Student: A leucine lies on the face of a beta sheet, with threonines for neighbours, in this bacterial MaoC-like domain-containing protein. That protein is our target, and a minibinder lays two helices across the site.

Target sequence: MSRMREKAAQGLKAGDVFTVTRTFSQTETEAFGELTRDYNPVHYDPEFAGVRGFPQLILHGLLTAGMVCEVGGQLAWLATGMDFRFRGPVFFGDTITCTVTVTSVDQRGWAKAEALYTNQDGAVVVSAKMEGQLPRGEAQARLQERLEHGDPYNPLR

Starting binder: GMNPAERKRYNELEEMVKASARKLYELGKIGDLSEAQEKELRDAAAIILALLAKQEEINDNAFAD

Modelled complex:
Amino acid sequence: MSRMREKAAQGLKAGDVFTVTRTFSQTETEAFGELTRDYNPVHYDPEFAGVRGFPQLILHGLLTAGMVCEVGGQLAWLATGMDFRFRGPVFFGDTITCTVTVTSVDQRGWAKAEALYTNQDGAVVVSAKMEGQLPRGEAQARLQERLEHGDPYNPLR
Amino acid sequence: GMNPAERKRYNELEEMVKASARKLYELGKIGDLSEAQEKELRDAAAIILALLAKQEEINDNAFAD
């Protein structure tokens, strides 16, 4: 059972922290570009990336930023706002750890969180702020019931 | 833009960010952290957020008006 799922069913509080770590492949980057139709030359043309000051091609910013969706999905978070700052490049083969800290949860389940994306060299490449609603009441009870039955729609463990 | 003193301070803050960010990276790879490790991660994240806010203040002042 996913630790994030268990925490979501128990109830989150300020100070709770979660991490996910990814290493991004060229195949994933190309798939993201096709899905989003983001054909910015900085992602495809090494000479264009060089003119922009990068030593190699860079990942789509939203591909990196999307790591927060693994956390939000496991927490059954209904996101209503996200604010991303793209602070530095992510290169093919980089490993990124996304650290999400819950900063507040009110009695109605309204929550805020902040995320920091760090690479193998100690750079913060993305920072983010998020808000939305965590499961509560009937939604929380349904989540608890589904976890008792093996969490059938969750391939992540 | 930034004057030389502002650039120097910004760069000093960036080196401090890197120090705490390495901790975030390493702890994040472990995945299933103890309570002590979670506190360590949370503390490092708070330090980074404070440092980034100071860098933002420098940027805001350098490009104000």
């Amino acid at each position: 059972m996913s630790r994030m799922r268990e925490k979501a069913a128990q109830g989150l509080k300020a100070g709770d922290v979660f991490t996910v770590t990814r290493t991004f492949s060229q195949t994933e980057t190309e798939a993201f570009g096709e899905l989003t139709r983001d054909y910015n030359p900085v992602h495809y043309d090494p000479e264009f990336a060089g003119v922009r000051g990068f030593p190699q091609l860079i990942l789509h910013g939203l591909l990196t930023a999307g790591m927060v969706c693994e956390v939000g999905g496991q927490l059954a978070w209904l996101a209503t706002g996200m604010d991303f700052r793209f602070r530095g490049p992510v290169f093919f083969g980089d490993t990124i750890t996304c650290t999400v800290t819950v900063t507040s949860v009110d009695q109605r389940g309204w929550a805020k969180a902040e995320a920091l994306y760090t690479n193998q060299d100690g750079a913060v490449v993305v920072s983010a702020k998020m808000e939305g609603q965590l499961p509560r009441g009937e939604a929380q009870a349904r989540l608890q019931e589904r976890l008792e039955h093996g969490d059938p729609y969750n391939p992540l463990r | 833009g930034m004057n030389p003193a502002e650039r120097k301070r910004y760069n000093e803050l960036e080196e401090m960010v890197k120090a705490s960010a390495r901790k975030l990276y390493e702890l994040g790879k472990i995945g299933d952290l103890s309570e002590a490790q979670e506190k360590e991660l949370r503390d490092a994240a708070a330090i980074i957020l404070a440092l980034l806010a100071k860098q933002e203040e420098i940027n805001d002042n350098a490009f104000a008006d």

Tutor: That leucine is the target's L116. Every structure and every effect on binding here comes from computed models of the complex, with nothing measured.

Student: The first step is I48W. The binder's I48 rests against that L116.

Tutor: The variant is predicted to bind far worse, and I48 stays. No reliable placement of the binder emerges, so we can only infer that tryptophan is too bulky there.

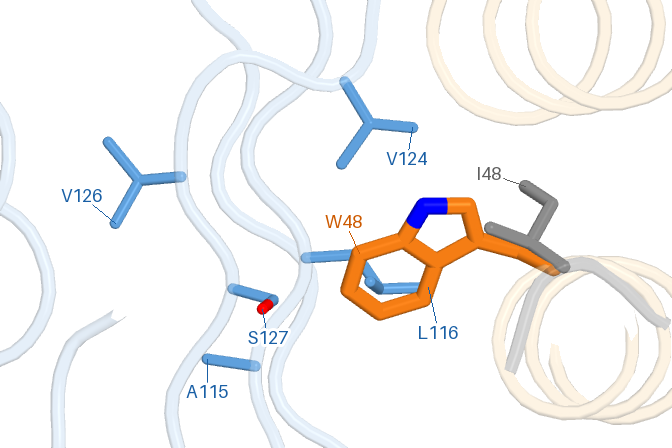
I48W laid onto the earlier design's pose, with the old side chain gray, the new one orange and target residues, including L116 and V124, blue. Only one of the repeated predictions is pictured each time, with dashes for its possible hydrogen bonds; some don't hold up in repeat predictions, and the text doesn't count them.

Student: What about A21G? The alanine in helix 1 sits against target T118 and G122.

Tutor: It ranks better and becomes the parent, the design that changes are built on. Glycine only grazes those residues, and binder Y25 leaves T118, but binder K18 gains target G122 and A123, while binder R22 settles against target D121. Removing the methyl probably lets the helix approach that loop.

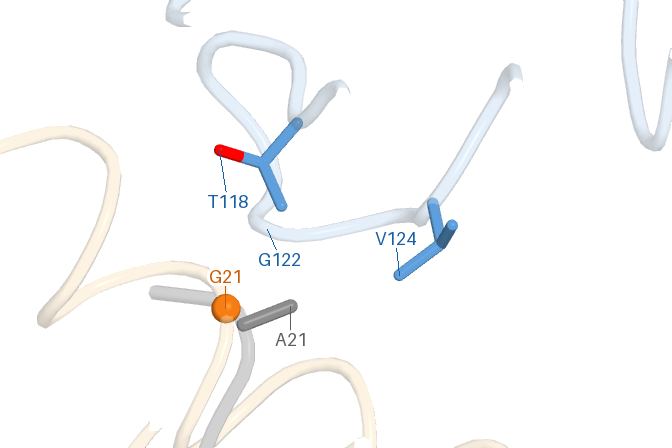
A21G beside target T118 and G122.

Student: G28N adds a side chain where the binder's backbone hydrogen-bonds to target T21.

Tutor: The modelled interaction gets much weaker, so glycine stays. Asparagine bonds to target T19 and T21 and meets T97, but binder L24 loses target L116 and T118, and binder Y25 loses target T95. The side chain may prop the helix off the sheet.

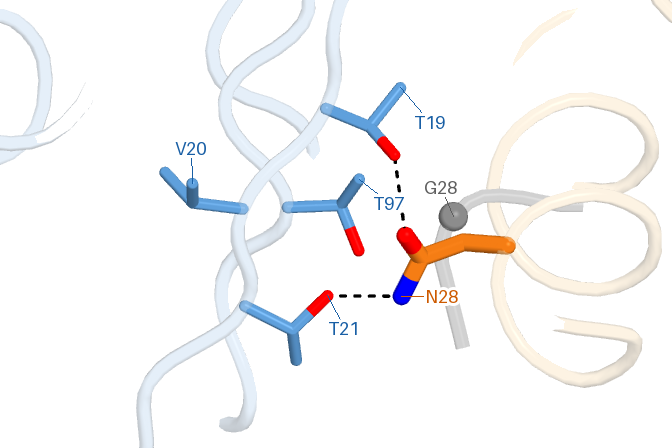
G28N with target T19, T21 and T97.

Student: In the binder's loop, D32 forms a salt bridge with target R3. What does D32S do?

Tutor: The ranking hardly moves, and the parent stays. Serine finds no lasting contact, suggesting that the bridge contributes little.

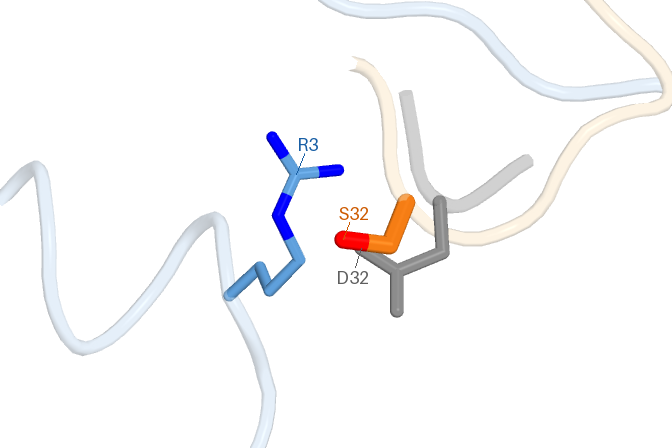
D32S near target R3.

Student: And I48W on the G21 parent, again replacing the isoleucine on target L116?

Tutor: It is expected to hurt badly and is dropped. Again the binder has no dependable position, which fits a shortage of room.

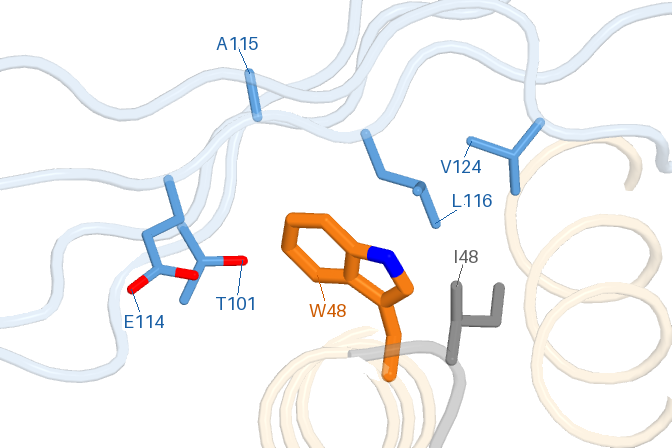
I48W among target E114, L116 and V124.

Student: In E14M/L52E, the old glutamate brushes target A123 and the old leucine lies against target R87.

Tutor: The pair ranks far worse and is discarded. There is no trustworthy arrangement to inspect. Putting charge in place of leucine's nonpolar surface may be costly, but neither change is isolated.

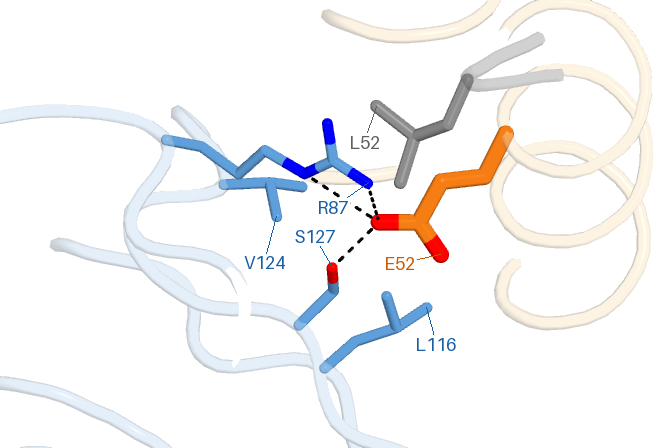
L52E near target R87, L116 and V124.

Student: D32E keeps the charge that pairs with target R3 but lengthens the side chain.

Tutor: Predicted binding is about the same, so D32 remains. Glutamate holds no steady contact, another sign that this bridge is dispensable.

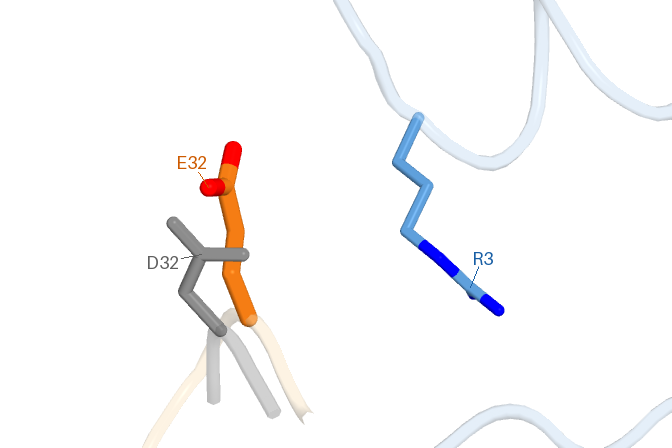
D32E near target R3.

Student: How about Y25V/A45T? The tyrosine lies on target T95, N119 and Q120, while the alanine in helix 2 just reaches target T101 and L116.

Tutor: Together they are predicted to stabilize the complex, and both enter the parent. Binder V25 only skims target T97, T118 and N119, and binder L24 loses T118, but binder T45 now presses on L116. Threonine may fill a gap, or losing the ring may ease the fit; the credit cannot be divided.

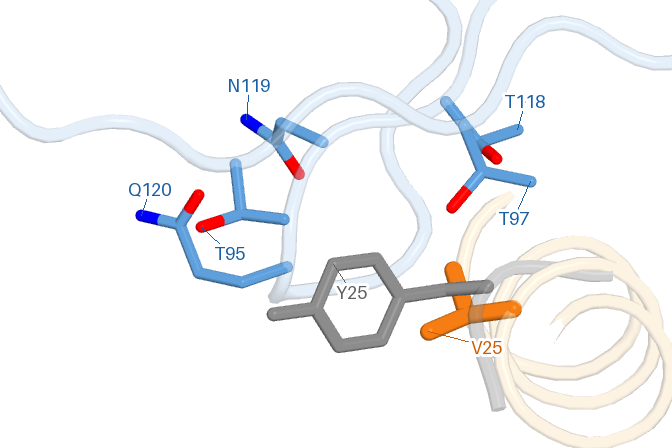
Y25V with target T95, T118, N119 and Q120.

Student: D32N/E56Q neutralizes two acids. In this parent D32 is only just in touch with target R3, and E56 has a salt bridge to target R87.

Tutor: It ranks level with the parent, which stays. N32 remains marginal and Q56 loses the bridge, perhaps cheaply because water competes for exposed charges.

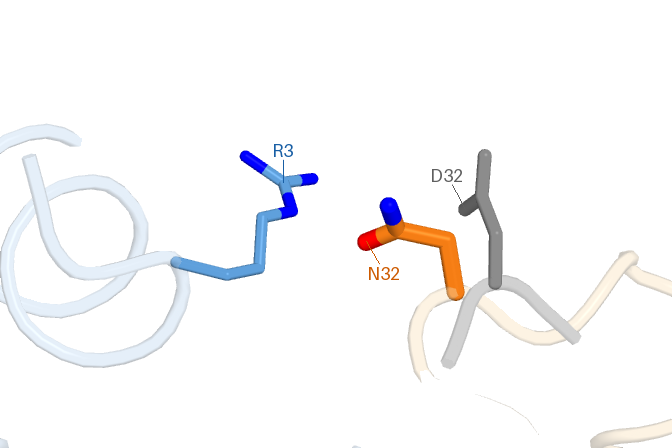
D32N beside target R3.

Student: And E14Q/A46K? E14 grazes target A123, and A46 has no regular partner.

Tutor: No real effect is expected, and neither is kept. Q14 still grazes A123 and K46 finds no partner, so both seem peripheral.

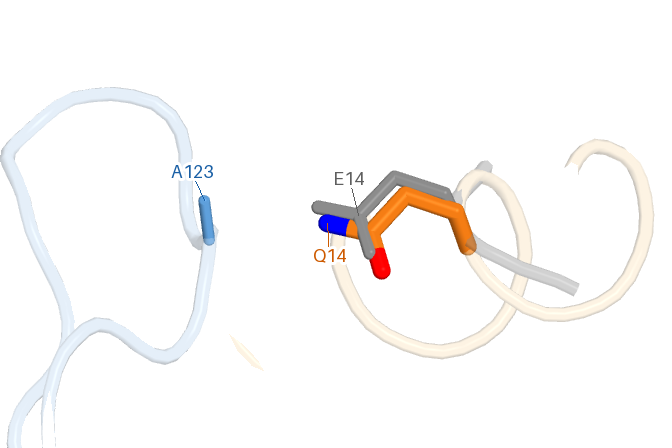
E14Q beside target A123.

Student: L33Y alters a loop residue that has no consistent contact with the target.

Tutor: The modelled interaction is about as strong as before, and leucine stays. Tyrosine rests on target T19 and hydrogen-bonds to it. Meanwhile target T99 trades binder L41 for L24, and binder E38 nears the like-charged target D16. Gains and costs may cancel.

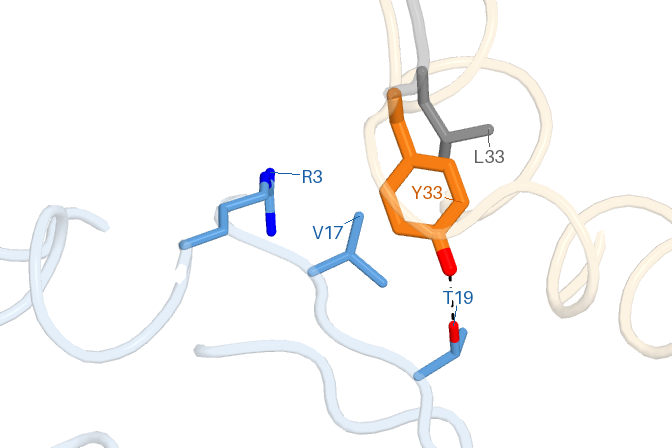
L33Y with target R3, V17 and T19.

Student: L41A/E56D shortens two side chains in helix 2. L41 touches target V17 and T99, and E56 pairs with target R87.

Tutor: This is predicted to bind better and becomes the parent. A41 keeps target V17, and D56 keeps the bridge. Binder L24 takes over T99 and binder R42 reaches target T101, although binder R22 loses its packing on target D121 and binder E38 approaches target D16. A smaller residue at 41 may let the helices settle, but the aspartate could also contribute.

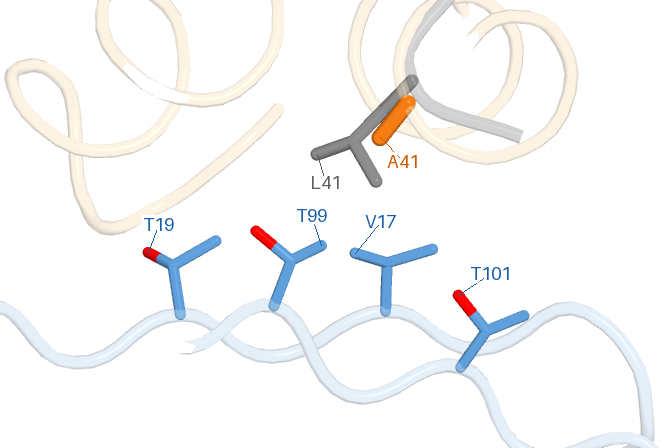
L41A over target V17, T99 and T101.

Student: What of R22P/L49V? R22 hydrogen-bonds to the backbone of target D121, and L49 lightly touches target E114 and L116.

Tutor: The pair is predicted to destabilize the complex greatly and is dropped. P22 meets target G122, V49 meets L116 and binder I48 gains target V124, but binder V17 and K18 lose their hold on the target's G122 to V124 stretch. Proline lacks the backbone hydrogen a helix needs, making it the likelier culprit, though it is not tested alone.

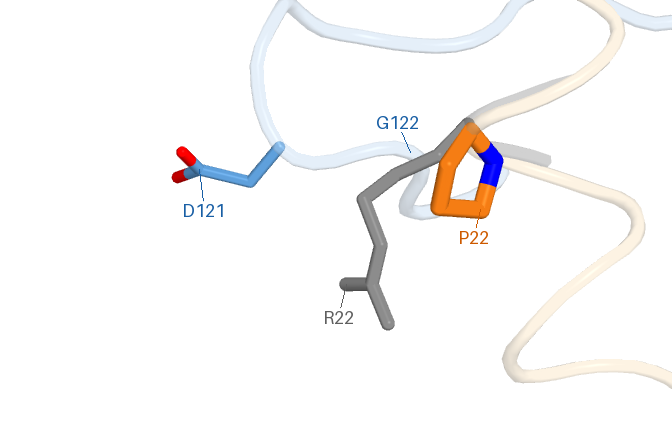
R22P beside target D121 and G122.

Student: V17D changes the binder's own V17, which leans on target V124.

Tutor: It ranks far worse, so valine stays. Aspartate makes no stable contact, and binder K18 and R22 lose their contacts with the same target loop, despite extra packing by binder I48 and L49. A charge facing nonpolar V124 probably prefers water to the interface.

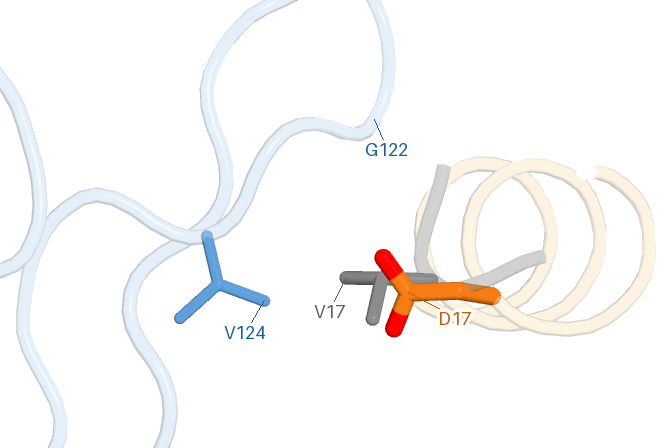
Binder V17D near target G122 and V124.

Student: V25Y/L52W restores the tyrosine and enlarges the leucine. V25 skims target T97, T118, N119 and G122, and L52 lies on target R87 and V124.

Tutor: The modelled interaction gets weaker, and the parent stands. Y25 covers target T95, T118, N119 and Q120, and W52 adds target L116 and S127. Yet binder V17 loses V124, binder L24 shifts from target T99 to T118, and binder D32 loses its bridge. One or both rings may buy local contact by displacing the rest.

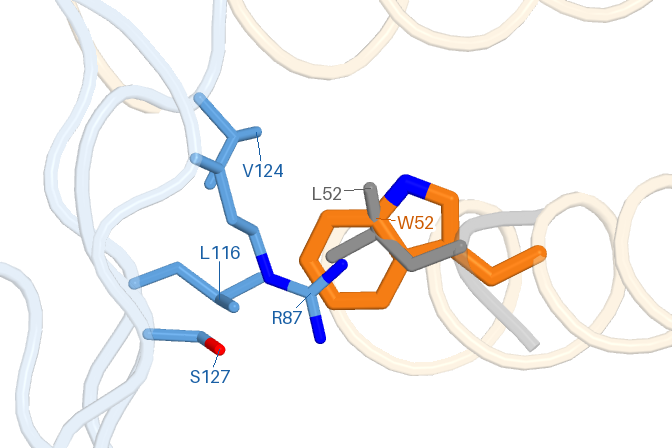
L52W among target R87, L116, V124 and S127.

Student: What happens with E14Q/V17I? E14 brushes target A123, and the valine rests on target V124.

Tutor: Predicted binding is essentially unchanged, and the pair is not kept. Q14 and I17 preserve those contacts, though binder L52 loses V124. Unlike aspartate, isoleucine offers the nonpolar surface this spot seems to need.

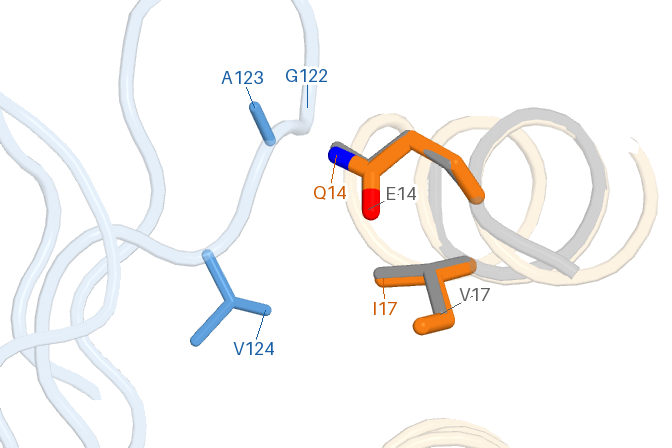
E14Q/V17I with target G122, A123 and V124.

Student: R22M removes the arginine that bonds to the backbone of target D121.

Tutor: It ranks about the same, so R22 remains. Methionine lies along target D121 and G122, suggesting that packing can stand in for the hydrogen bond.

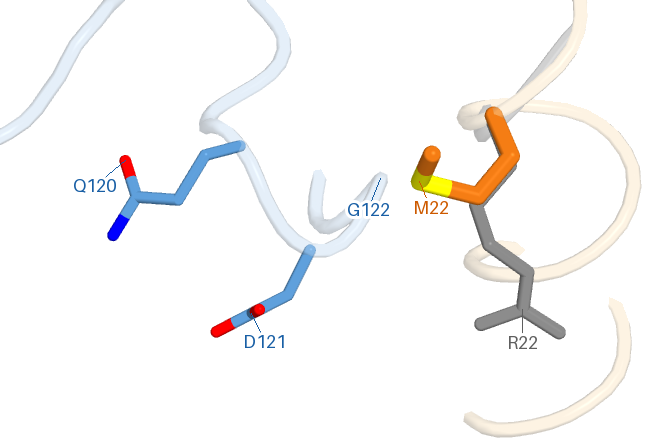
R22M beside target D121 and G122.

Student: And G28N/L52D? G28 now sits at the edge of contact with target T19, T21 and T97, while L52 covers target R87 and V124.

Tutor: That is expected to hurt a great deal, and neither is carried forward. N28 presses on those threonines and bonds to T19. D52 forms a salt bridge and a backbone hydrogen bond with R87, while V124 passes to binder I48. These contacts alone do not explain the drop, but G28N already ranks far worse by itself, so the cost of D52 is uncertain.

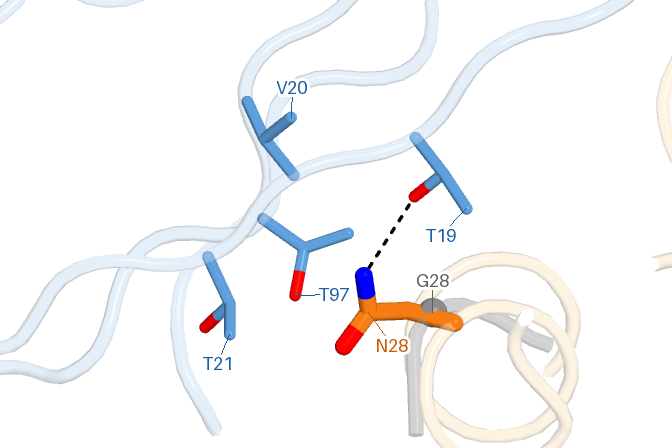
G28N against target T19, T21 and T97.

Student: R22K keeps the positive charge at the position bonded to target D121's backbone.

Tutor: The prediction barely shifts, and the parent stays. Lysine rests on D121 without the hydrogen bond, so, as with methionine, a long side chain that suits a helix appears sufficient.

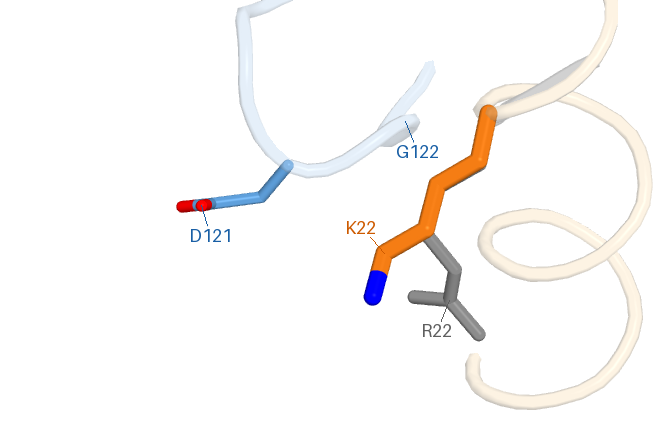
R22K beside target D121 and G122.

Student: Which design ranks best overall?

Tutor: The one carrying A21G/Y25V/L41A/A45T/E56D. It is predicted to bind far better than the start, with a confidently modelled interface.

Its sequence: GMNPAERKRYNELEEMVKASGRKLVELGKIGDLSEAQEKEARDATAIILALLAKQDEINDNAFAD

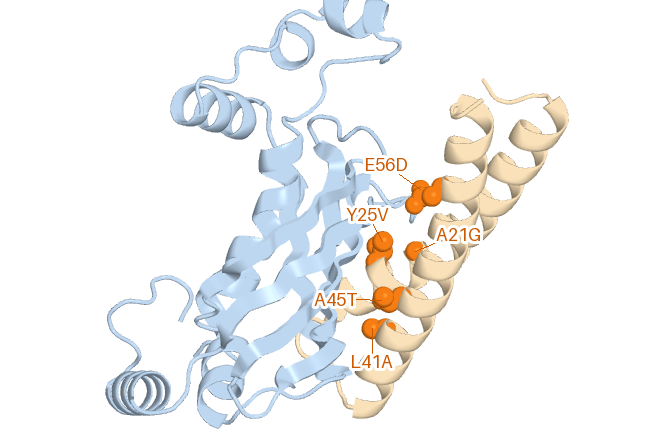
The whole final complex, with the target pale blue, the binder pale orange and side chains that differ from the start as orange spheres.

Student: So what does this target want from a binder?

Tutor: The predictions favor a close fit of modest, mostly nonpolar side chains around target L116 and V124. Binder L24, T45 and I48 cover L116, valine or isoleucine at binder position 17 meets V124, and binder L52 spans V124 and target R87. Binder K18 and R22 hold the target loop from D121 to A123, with methionine or lysine serving about equally at 22.

They also favor glycine at binder positions 21 and 28, where helix 1 runs close to the target. V25, A41, T45 and D56 belong to the best binder too, though each is supported only as half of a pair.

At the rim, binder D32 and E38 pair with target R3, binder D56 pairs with target R87, and binder R42 bonds to the backbone of target G15. The bridges from 32 and 56 look optional.

The models argue against tryptophan at binder position 48, asparagine at 28 and aspartate at 17. Less certainly, since these come with other changes, they disfavor proline at 22, tyrosine at 25, and an acid or tryptophan at 52. Added local contacts seem to be worth little when they disturb how the helices lie on the sheet.